# Mutating a minibinder against the phosphohistidine phosphatase SixA

Our target is the bacterial phosphohistidine phosphatase SixA: MLLYLVRHGEAKREDEDPERGLTDNGLRNARRMGEFLSFMDTQFDVIIHSTKKRAAQTAQVFTESIRPKKGIGEEQGLAPNDDPAPWVERINAMDEDTAIVGHLPFLDRLLGLLVLGDADRRIVDFKAAGAICLKPAGSGRWLIVWALGPEVIW

Our starting design is an 89-residue minibinder: MDEEAYRELERLLRELQRILRENGIEADLKYIEPPDEDGDSVGLALFLDDEEYGSADPEVRARVKDIIMKIIRILNRDLRREQRRRRRR

Here is the predicted structure of the unmutated complex.
């Protein structure tokens, strides 16, 4: 099973949009990142996003280019400050290639747990619309195969 | 990863590092290898300084993008081979 962690694209300020949807630039970058990853033959069976509008919008534009066989899902427990530990357990029990669209600091903490067993260790500079591909390393640990920010599409 | 693919990956990484240095583009490039001999794959984390890369000559950006594409295709192809082996077990 492969895992893809995606940080939502650039979001509007709350005073501009109470729901903090993506900016025009955020939509453009997320769309281009999805197209780039699709061109690189990146595939996943399902894409799951948090309940936040910015995560949903990012997932939706990714599916314009990367068509998950099992579609798009929305899940609780992926908010910026949620505890990542339940998701570590779930990820280690899954057998489908899965993309998860979420937020910092949640994604940083999740990544630290998956790779190093330590939610407080920061491994990468996780940029908006950035994506990380991981594979199992055994014993419930994971390896980063690649991590890319949106600058690759500029 | 077969030996030919691994050598090509190393060549591409060296070329990428050279181009970034020659053009003054600061990069956080981490080449992540499995720690034991039973490890089958190699990882890459690449992050470029947004301002330096964004202001670089368009031809430099295109070359960097091309190299990254080749690297990622090699990594993705190896991942699919590994998935097929794991699913048979």
């Amino acid at each position: 099973m492969l895992l893809y962690l995606v940080r939502h694209g650039e979001a509007k300020r709350e005073d501009e949009d109470p729901e903090r949807g993506l900016t025009d630039n955020g939509l453009r970058n997320a769309r281009r990142m999805g197209e780039f990853l699709s061109f690189m033959d990146t595939q996943f069976d399902v894409i799951i996003h948090s309940t936040k509008k910015r995560a949903a919008q990012t997932a939706q534009v990714f599916t314009e280019s990367i068509r998950p066989k099992k579609g798009i899902g929305e899940e609780q427990g992926l908010a910026p400050n949620d505890d990542p530990a339940p998701w570590v357990e779930r990820i280690n029990a899954m057998d489908e290639d899965t993309a998860i669209v979420g937020h910092l600091p949640f994604l940083d903490r999740l990544l630290g747990l998956l790779v190093l067993g330590d939610a407080d260790r920061r491994i990468v500079d996780f940029k908006a619309a950035g994506a990380i591909c991981l594979k199992p390393a055994g014993s419930g640990r994971w390896l980063i195969v690649w991590a890319l920010g949106p600058e690759v599409i500029w | 990863m077969d030996e030919e693919a691994y050598r090509e990956l190393e060549r591409l990484l060296r070329e990428l590092q050279r181009i970034l240095r020659e053009n003054g583009i600061e990069a956080d490039l981490k080449y992540i290898e499995p720690p034991d001999e039973d490890g089958d794959s190699v990882g890459l984390a690449l992050f470029l300084d947004d301002e330096e890369y964004g202001s670089a000559d368009p031809e430099v950006r295109a070359r960097v993008k091309d190299i990254i594409m080749k690297i990622i295709r090699i990594l993705n192809r190896d991942l699919r081979r590994e998935q097929r082996r794991r699913r048979r077990r």

The site has two parts. The binder's second strand pairs with a target strand at Val145 and Ala147, while its third helix lies across the target's Phe36, Phe39, Met40 and Trp146. Every structure and outcome here comes from prediction, and no binding has been measured. Each candidate mutates the best design so far, the incumbent, and is compared with it.

## p.Lys30Gln and p.Asp50Pro

Given p.Lys30Gln and p.Asp50Pro, the binder is predicted to bind no differently, so we keep the starting design. In strand 1, position 30 loses its hydrogen bond to the target's Ile123 backbone. In helix 2, proline gives up a salt bridge with target Lys127 but removes a negative charge near target Glu151. Those effects may cancel.

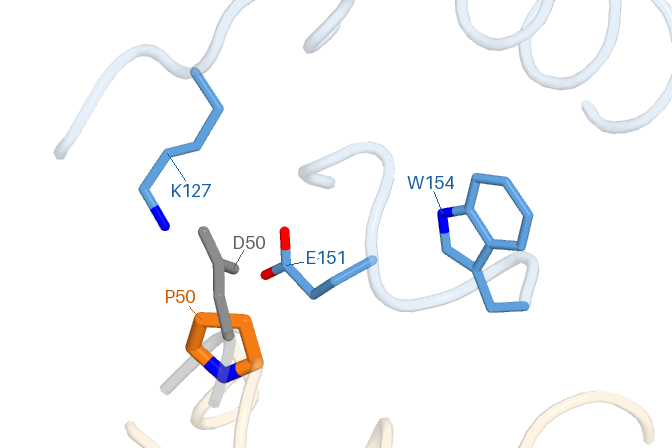
Here is p.Asp50Pro near Lys127, Glu151 and Trp154, with the old side chain gray, the new one orange and target residues blue. Only one of the repeated predictions is pictured each time, with dashes for its possible hydrogen bonds; a bond that most other predictions lack is treated as absent in the text.

## p.Ile68Lys and p.Arg80Lys

Relative to the incumbent, p.Ile68Lys with p.Arg80Lys weakens the predicted interaction, and we drop the pair. Both sit in helix 3, where Ile68 rests against target Val152 and Arg80 grazes target residues 40 to 42. A charge in place of hydrophobic Ile68 could be costly, but the candidate's pose is too uncertain to tell us.

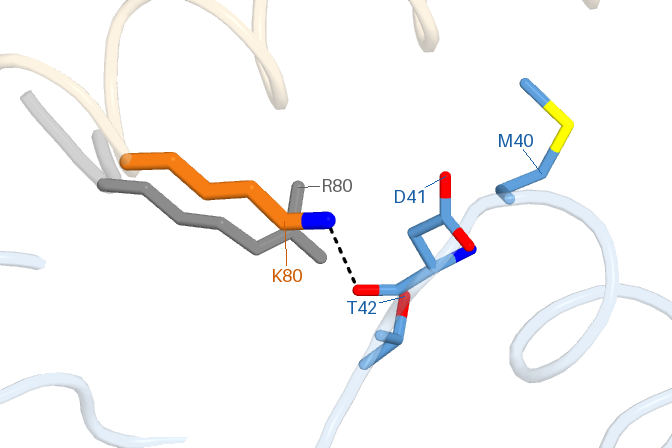
We see p.Arg80Lys with the target's Met40, Asp41 and Thr42.

## p.Leu48Thr

After p.Leu48Thr, the binder is expected to hold on about as tightly as the incumbent, which stays. This strand 2 position keeps its backbone hydrogen bond to target Lys127 but loses its hold on target Glu151. Fresh packing elsewhere, including binder Tyr53 against target Val152, may compensate.

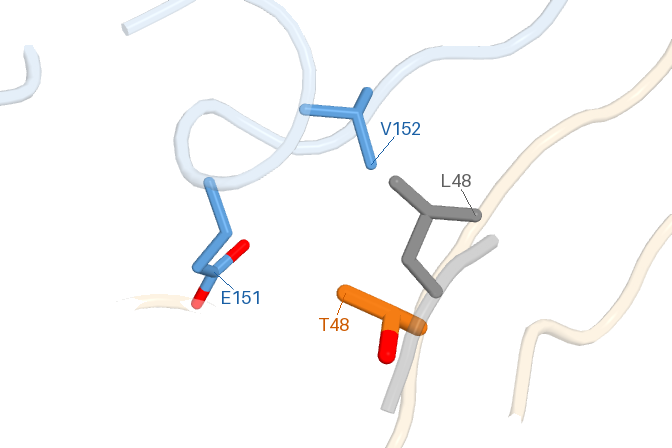
This is p.Leu48Thr beside the target's Glu151 and Val152.

## p.Leu46Ala, p.Asp50Asn and p.Arg61Val

With p.Leu46Ala, p.Asp50Asn and p.Arg61Val, we have a binder predicted to be on par with the incumbent, and none is kept. Ala46 still pairs with target Ala147, since that strand bond uses only backbone atoms. Neutral Asn50 sheds both the salt bridge and the like-charge contact, and Val61, in helix 3, loses a faint touch on target Trp154.

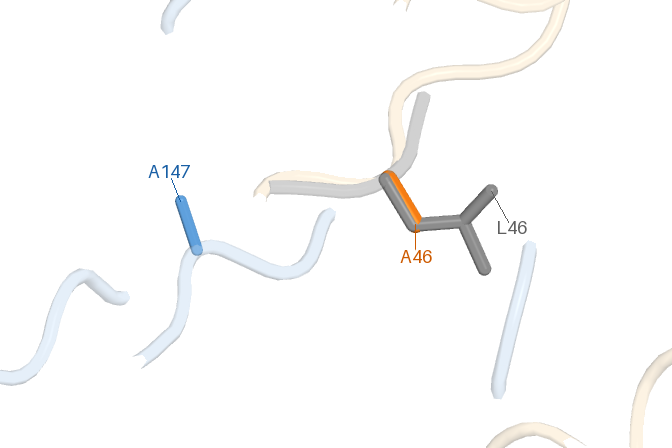
The view shows p.Leu46Ala with the target's Ala147.

## p.Leu79Ala

If we give the binder p.Leu79Ala, it is predicted to bind better, so this becomes the incumbent. Leu79, in helix 3, packs against the target's Leu2, Lys135 and Val145. Alanine keeps the two hydrophobic partners and releases the lysine.

Why might less side chain help? Perhaps the helix settles more comfortably: toward its other end, binder Arg61, Lys65 and Ile68 gain contacts with target Trp154, Ile153 and Phe36, respectively, although a few contacts elsewhere disappear.

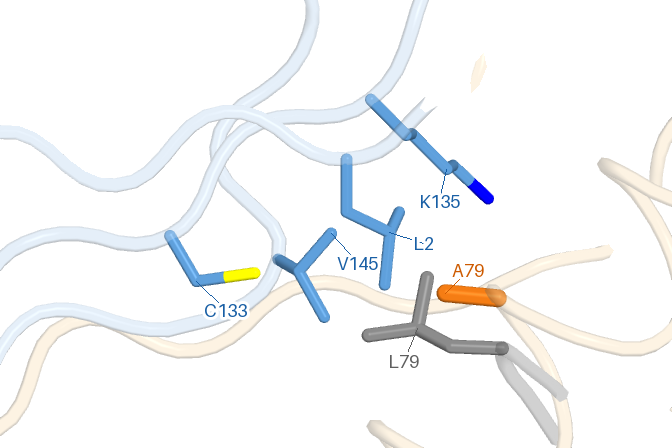
Here is p.Leu79Ala among the target's Leu2, Cys133, Lys135 and Val145.

## p.Ala45Ile and p.Arg81Glu

Together, p.Ala45Ile and p.Arg81Glu make the predicted interaction stronger than the incumbent's, and both go forward. In strand 2, Ala45 scarcely reaches the target, whereas isoleucine packs against its Val124, Ile144 and Ala147. A branched hydrophobic side chain suits both a strand and this nonpolar patch. Position 81, in helix 3, makes no lasting contact either way, so isoleucine is the likelier cause, though it is not tested alone.

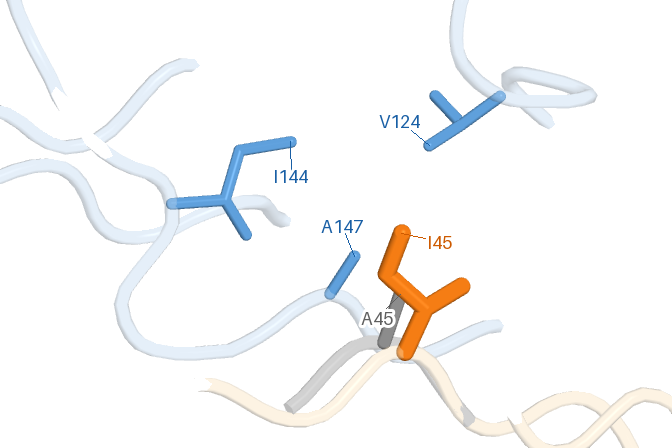
We see p.Ala45Ile with the target's Val124, Ile144 and Ala147.

## p.Glu82Ser

After p.Glu82Ser, the modelled grip is about as tight as before, and the incumbent stands. Glu82, in helix 3, forms a salt bridge with target Lys135, which serine only brushes. The bridge seems dispensable, perhaps because water competes well for surface charges.

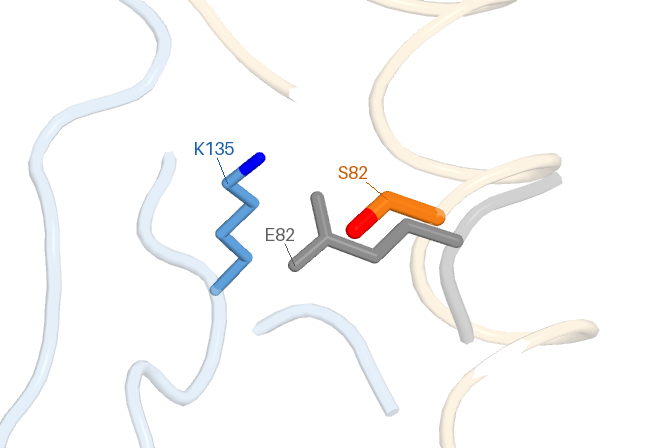
This is p.Glu82Ser opposite the target's Lys135.

## p.Phe47Ile and p.Tyr53Ala

The candidate with p.Phe47Ile and p.Tyr53Ala is expected to be on par with the incumbent, and we leave it behind. In strand 2, isoleucine keeps target Leu148 and adds Lys127, but loses Val124, Ala147 and Gly149. In helix 2, alanine keeps target Trp154 and loses Glu151. The contacts don't explain why removing both rings costs so little.

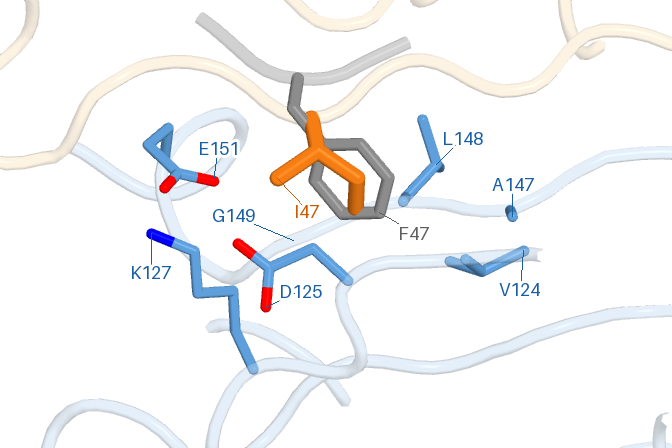
The view shows p.Phe47Ile with target residues including Val124, Lys127, Ala147 and Leu148.

## p.Gln83Glu

Given p.Gln83Glu, the binder is expected to bind no differently, so the incumbent remains. Near the end of helix 3, glutamate does what the similarly shaped glutamine does: it hydrogen-bonds to the target's Met1 backbone and packs against Met1 and Pro136.

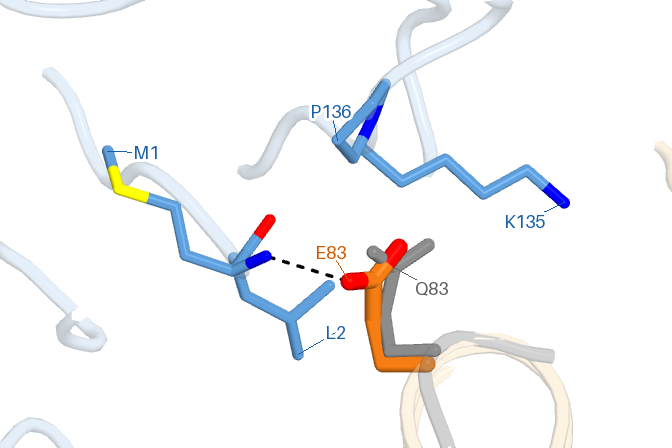
Here is p.Gln83Glu near the target's Met1, Leu2, Lys135 and Pro136.

## p.Asp50Ala, p.Ile72Met and p.Glu82Ser

Relative to the incumbent, p.Asp50Ala, p.Ile72Met and p.Glu82Ser strengthen the predicted interaction, and we adopt all three. By now Asp50 has no salt bridge, only the like charge of target Glu151 nearby, and alanine removes that repulsion. In helix 3, Met72 meets the same target residues as isoleucine, Met40, Trp146 and Leu148, but its flexibility may improve the fit.

Ser82 now hydrogen-bonds to target Lys135, and binder Asn76 gains a bond to target Thr42. Serine alone made no clear difference earlier, but we cannot apportion the credit.

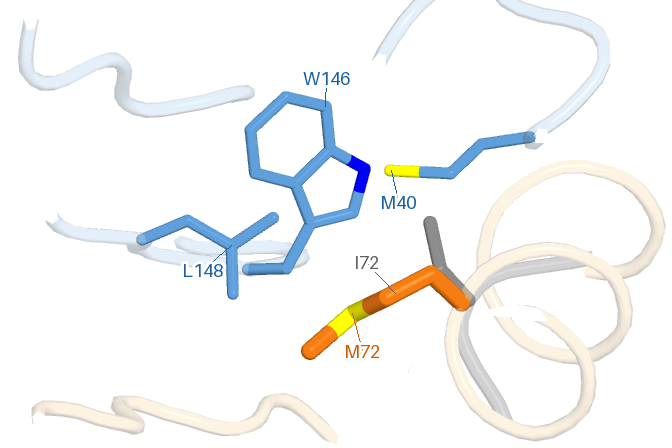
We see p.Ile72Met against the target's Met40, Trp146 and Leu148.

## p.Asp36Glu and p.Leu75Ile

After p.Asp36Glu and p.Leu75Ile, the binder should hold about as tightly in the model, and neither is retained. Loop position 36 has no persistent target contact with either acid. In helix 3, Leu75 packs against target Trp146, while isoleucine only skims it and Val145. That looser contact appears tolerable.

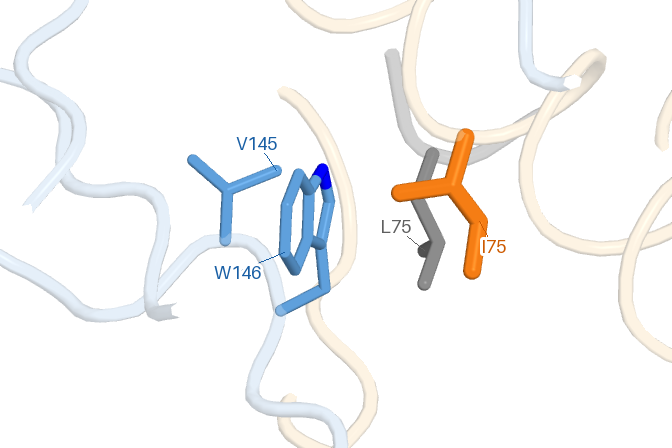
This is p.Leu75Ile beside the target's Val145 and Trp146.

## p.Val42Trp, p.Gly43Met and p.Gln83Ile

With p.Val42Trp, p.Gly43Met and p.Gln83Ile, the prediction is a poorer binder, so we keep the incumbent. In strand 2, bulky Trp42 still only grazes target Val145. Met43 gains packing on target Ile144, but binder Ile45 loses it, which suggests crowding. Ile83 adds packing on target Leu2, yet its nonpolar side chain cannot keep the hydrogen bond to Met1. Any of these could contribute.

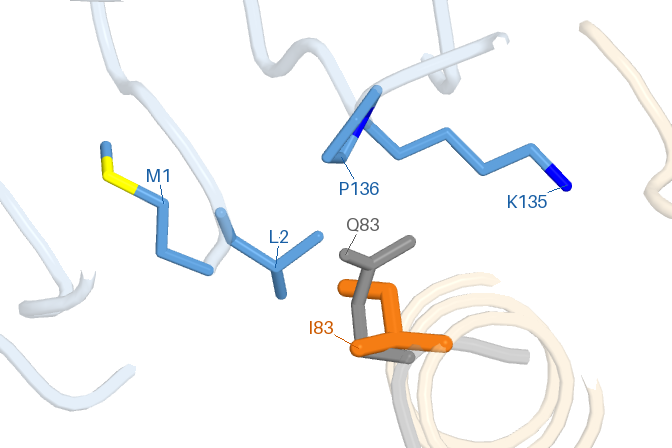
The view shows p.Gln83Ile with the target's Met1, Leu2, Lys135 and Pro136.

## p.Pro34Gln and p.Gln83Glu

If the binder receives p.Pro34Gln and p.Gln83Glu, it is predicted to bind better, and this is our new incumbent. In strand 1, Pro34 makes no stable contact, whereas the longer glutamine lies against target Leu143. Glu83 preserves the hydrogen bond to target Met1 and adds packing on Leu2. Glutamate alone changed little in an earlier incumbent, which points toward Gln34, though the two may cooperate.

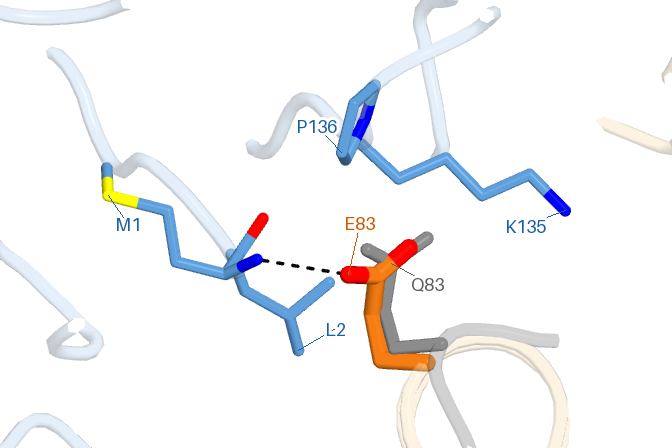
Here is p.Gln83Glu in this candidate, with the target's Met1, Leu2, Lys135 and Pro136.

## p.Lys65Leu

Against the incumbent, p.Lys65Leu makes the predicted interaction neither stronger nor weaker, and we pass it over. In helix 3, leucine packs against target Phe36 as lysine's hydrocarbon stem does, but loses the hydrogen bond to the target's Ile153 backbone. A new bond from binder Tyr53 to the target's Val152 backbone may offset that.

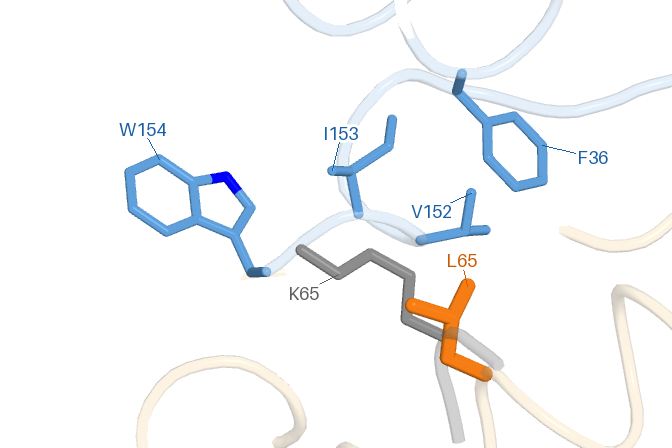
We see p.Lys65Leu with the target's Phe36, Val152, Ile153 and Trp154.

## p.Leu46Phe and p.Arg73Tyr

After p.Leu46Phe and p.Arg73Tyr, the binder is predicted to hold on more loosely, so both are dropped. Phe46 keeps its strand pairing and even adds packing on target Val152. In helix 3, Arg73 hydrogen-bonds to the target's Phe39 backbone and lies against Met40; tyrosine trades both for packing on Asp41. That loss may matter most, despite a new salt bridge from binder Arg80 to target Asp41, but the phenylalanine could also be responsible.

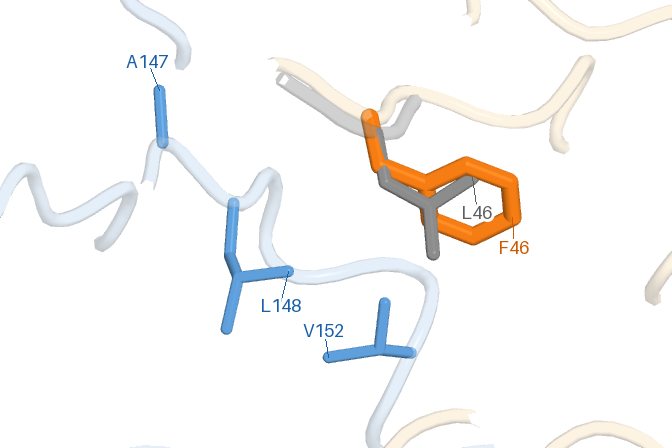
This is p.Leu46Phe near the target's Ala147, Leu148 and Val152.

## p.Ile68Met and p.Arg86Asn

The pair p.Ile68Met and p.Arg86Asn is expected to give a far poorer binder, and the incumbent stays. Position 68 shifts from target Phe36 to Val152, and neighboring Met69 loses target Met40. At the end of helix 3, the short Asn86 gives up arginine's packing on target Pro136. The helix loses contacts at two distant points, though these alone hardly explain so large a drop.

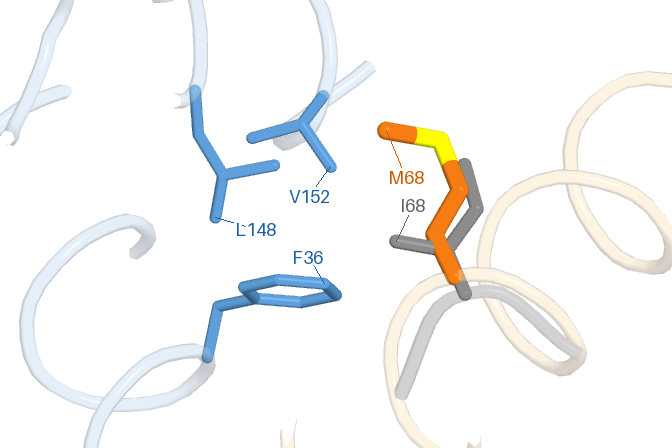
The view shows p.Ile68Met with the target's Phe36, Leu148 and Val152.

## p.Leu44Trp, p.Tyr53Val and p.Leu75Met

Given p.Leu44Trp, p.Tyr53Val and p.Leu75Met, the binder is predicted to bind far worse, so we discard them. Leu44 pairs its backbone with target Val145 and Ala147, and with tryptophan those bonds vanish. Val53 keeps only target Trp154, and Met75 moves from target Trp146 to Val145. Since an earlier candidate tolerates alanine at 53, I suspect the large ring pries the strands apart, but nothing isolates it.

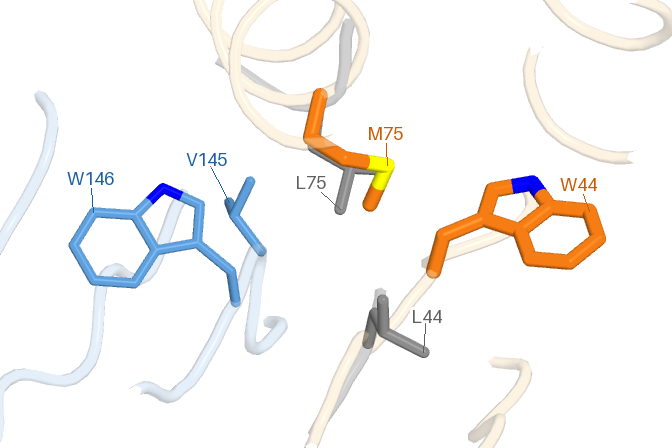
Here are p.Leu44Trp and p.Leu75Met by the target's Val145 and Trp146, with the old binder laid onto the new pose.

## p.Ile45Leu, p.Tyr53Glu and p.Lys65Arg

Relative to the incumbent, p.Ile45Leu, p.Tyr53Glu and p.Lys65Arg weaken the predicted interaction, and none goes forward. Leucine, branching farther from the backbone, keeps target Val124 but loses Ile144 and Ala147. Glu53 loses all of tyrosine's packing, possibly repelled by target Glu151. Arg65 abandons target Phe36 and Ile153 and just grazes Trp154. All three lose contacts, so the cost may be shared.

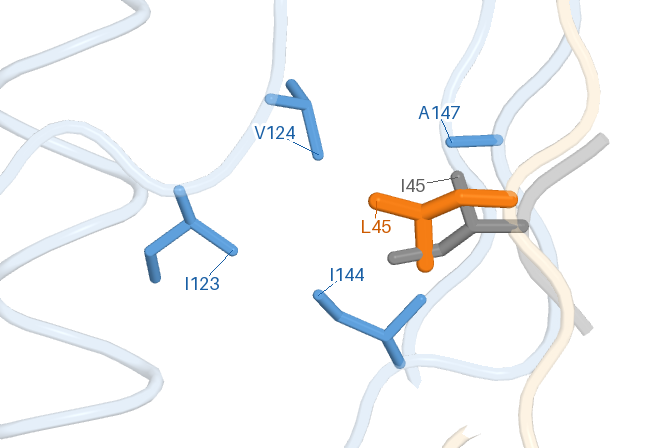
We see p.Ile45Leu with the target's Ile123, Val124, Ile144 and Ala147.

## What SixA asks of a binder

Our best design carries p.Pro34Gln, p.Ala45Ile, p.Asp50Ala, p.Ile72Met, p.Leu79Ala, p.Arg81Glu, p.Glu82Ser and p.Gln83Glu. It is predicted to bind far better than the start, with a confidently modelled interface.

Its sequence is: MDEEAYRELERLLRELQRILRENGIEADLKYIEQPDEDGDSVGLILFLDAEEYGSADPEVRARVKDIIMKIMRILNRDARESERRRRRR

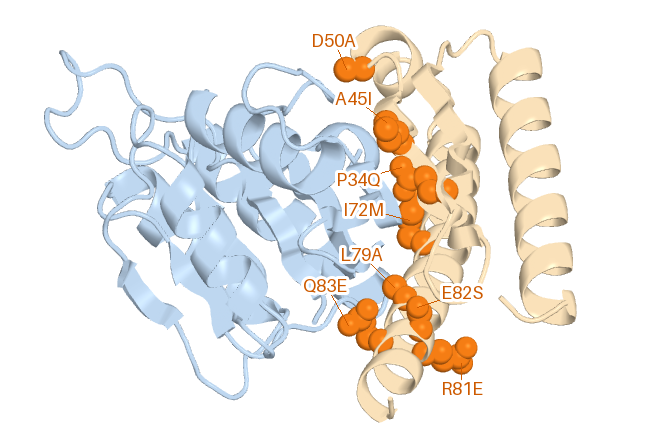
This is the whole final complex, with the target pale blue, the binder pale orange and side chains that differ from the start as orange spheres.

The predictions favor a binder strand whose positions 44 and 46 pair with the target's Val145 and Ala147, with isoleucine at 45 covering the adjacent nonpolar patch. Along helix 3, they favor hydrophobic Ile68, Met69 and Met72 against the target's Phe36, Met40 and Trp146, and a small residue at 79, the only gain traced to a single mutation.

Around that core, the favored binder keeps Arg73, Asn76 and glutamate or glutamine at 83 for hydrogen bonds to target backbone. It also has long side chains at 34 and 86 to reach target Leu143 and Pro136, and an uncharged residue at 50. The salt bridge from 82 appears optional.

With the caution that these come from combined mutations, the predictions argue against bulk at binder positions 42 to 44, lysine or methionine at 68, an acid at 53, and giving up the hydrogen bonds at 73 or 83.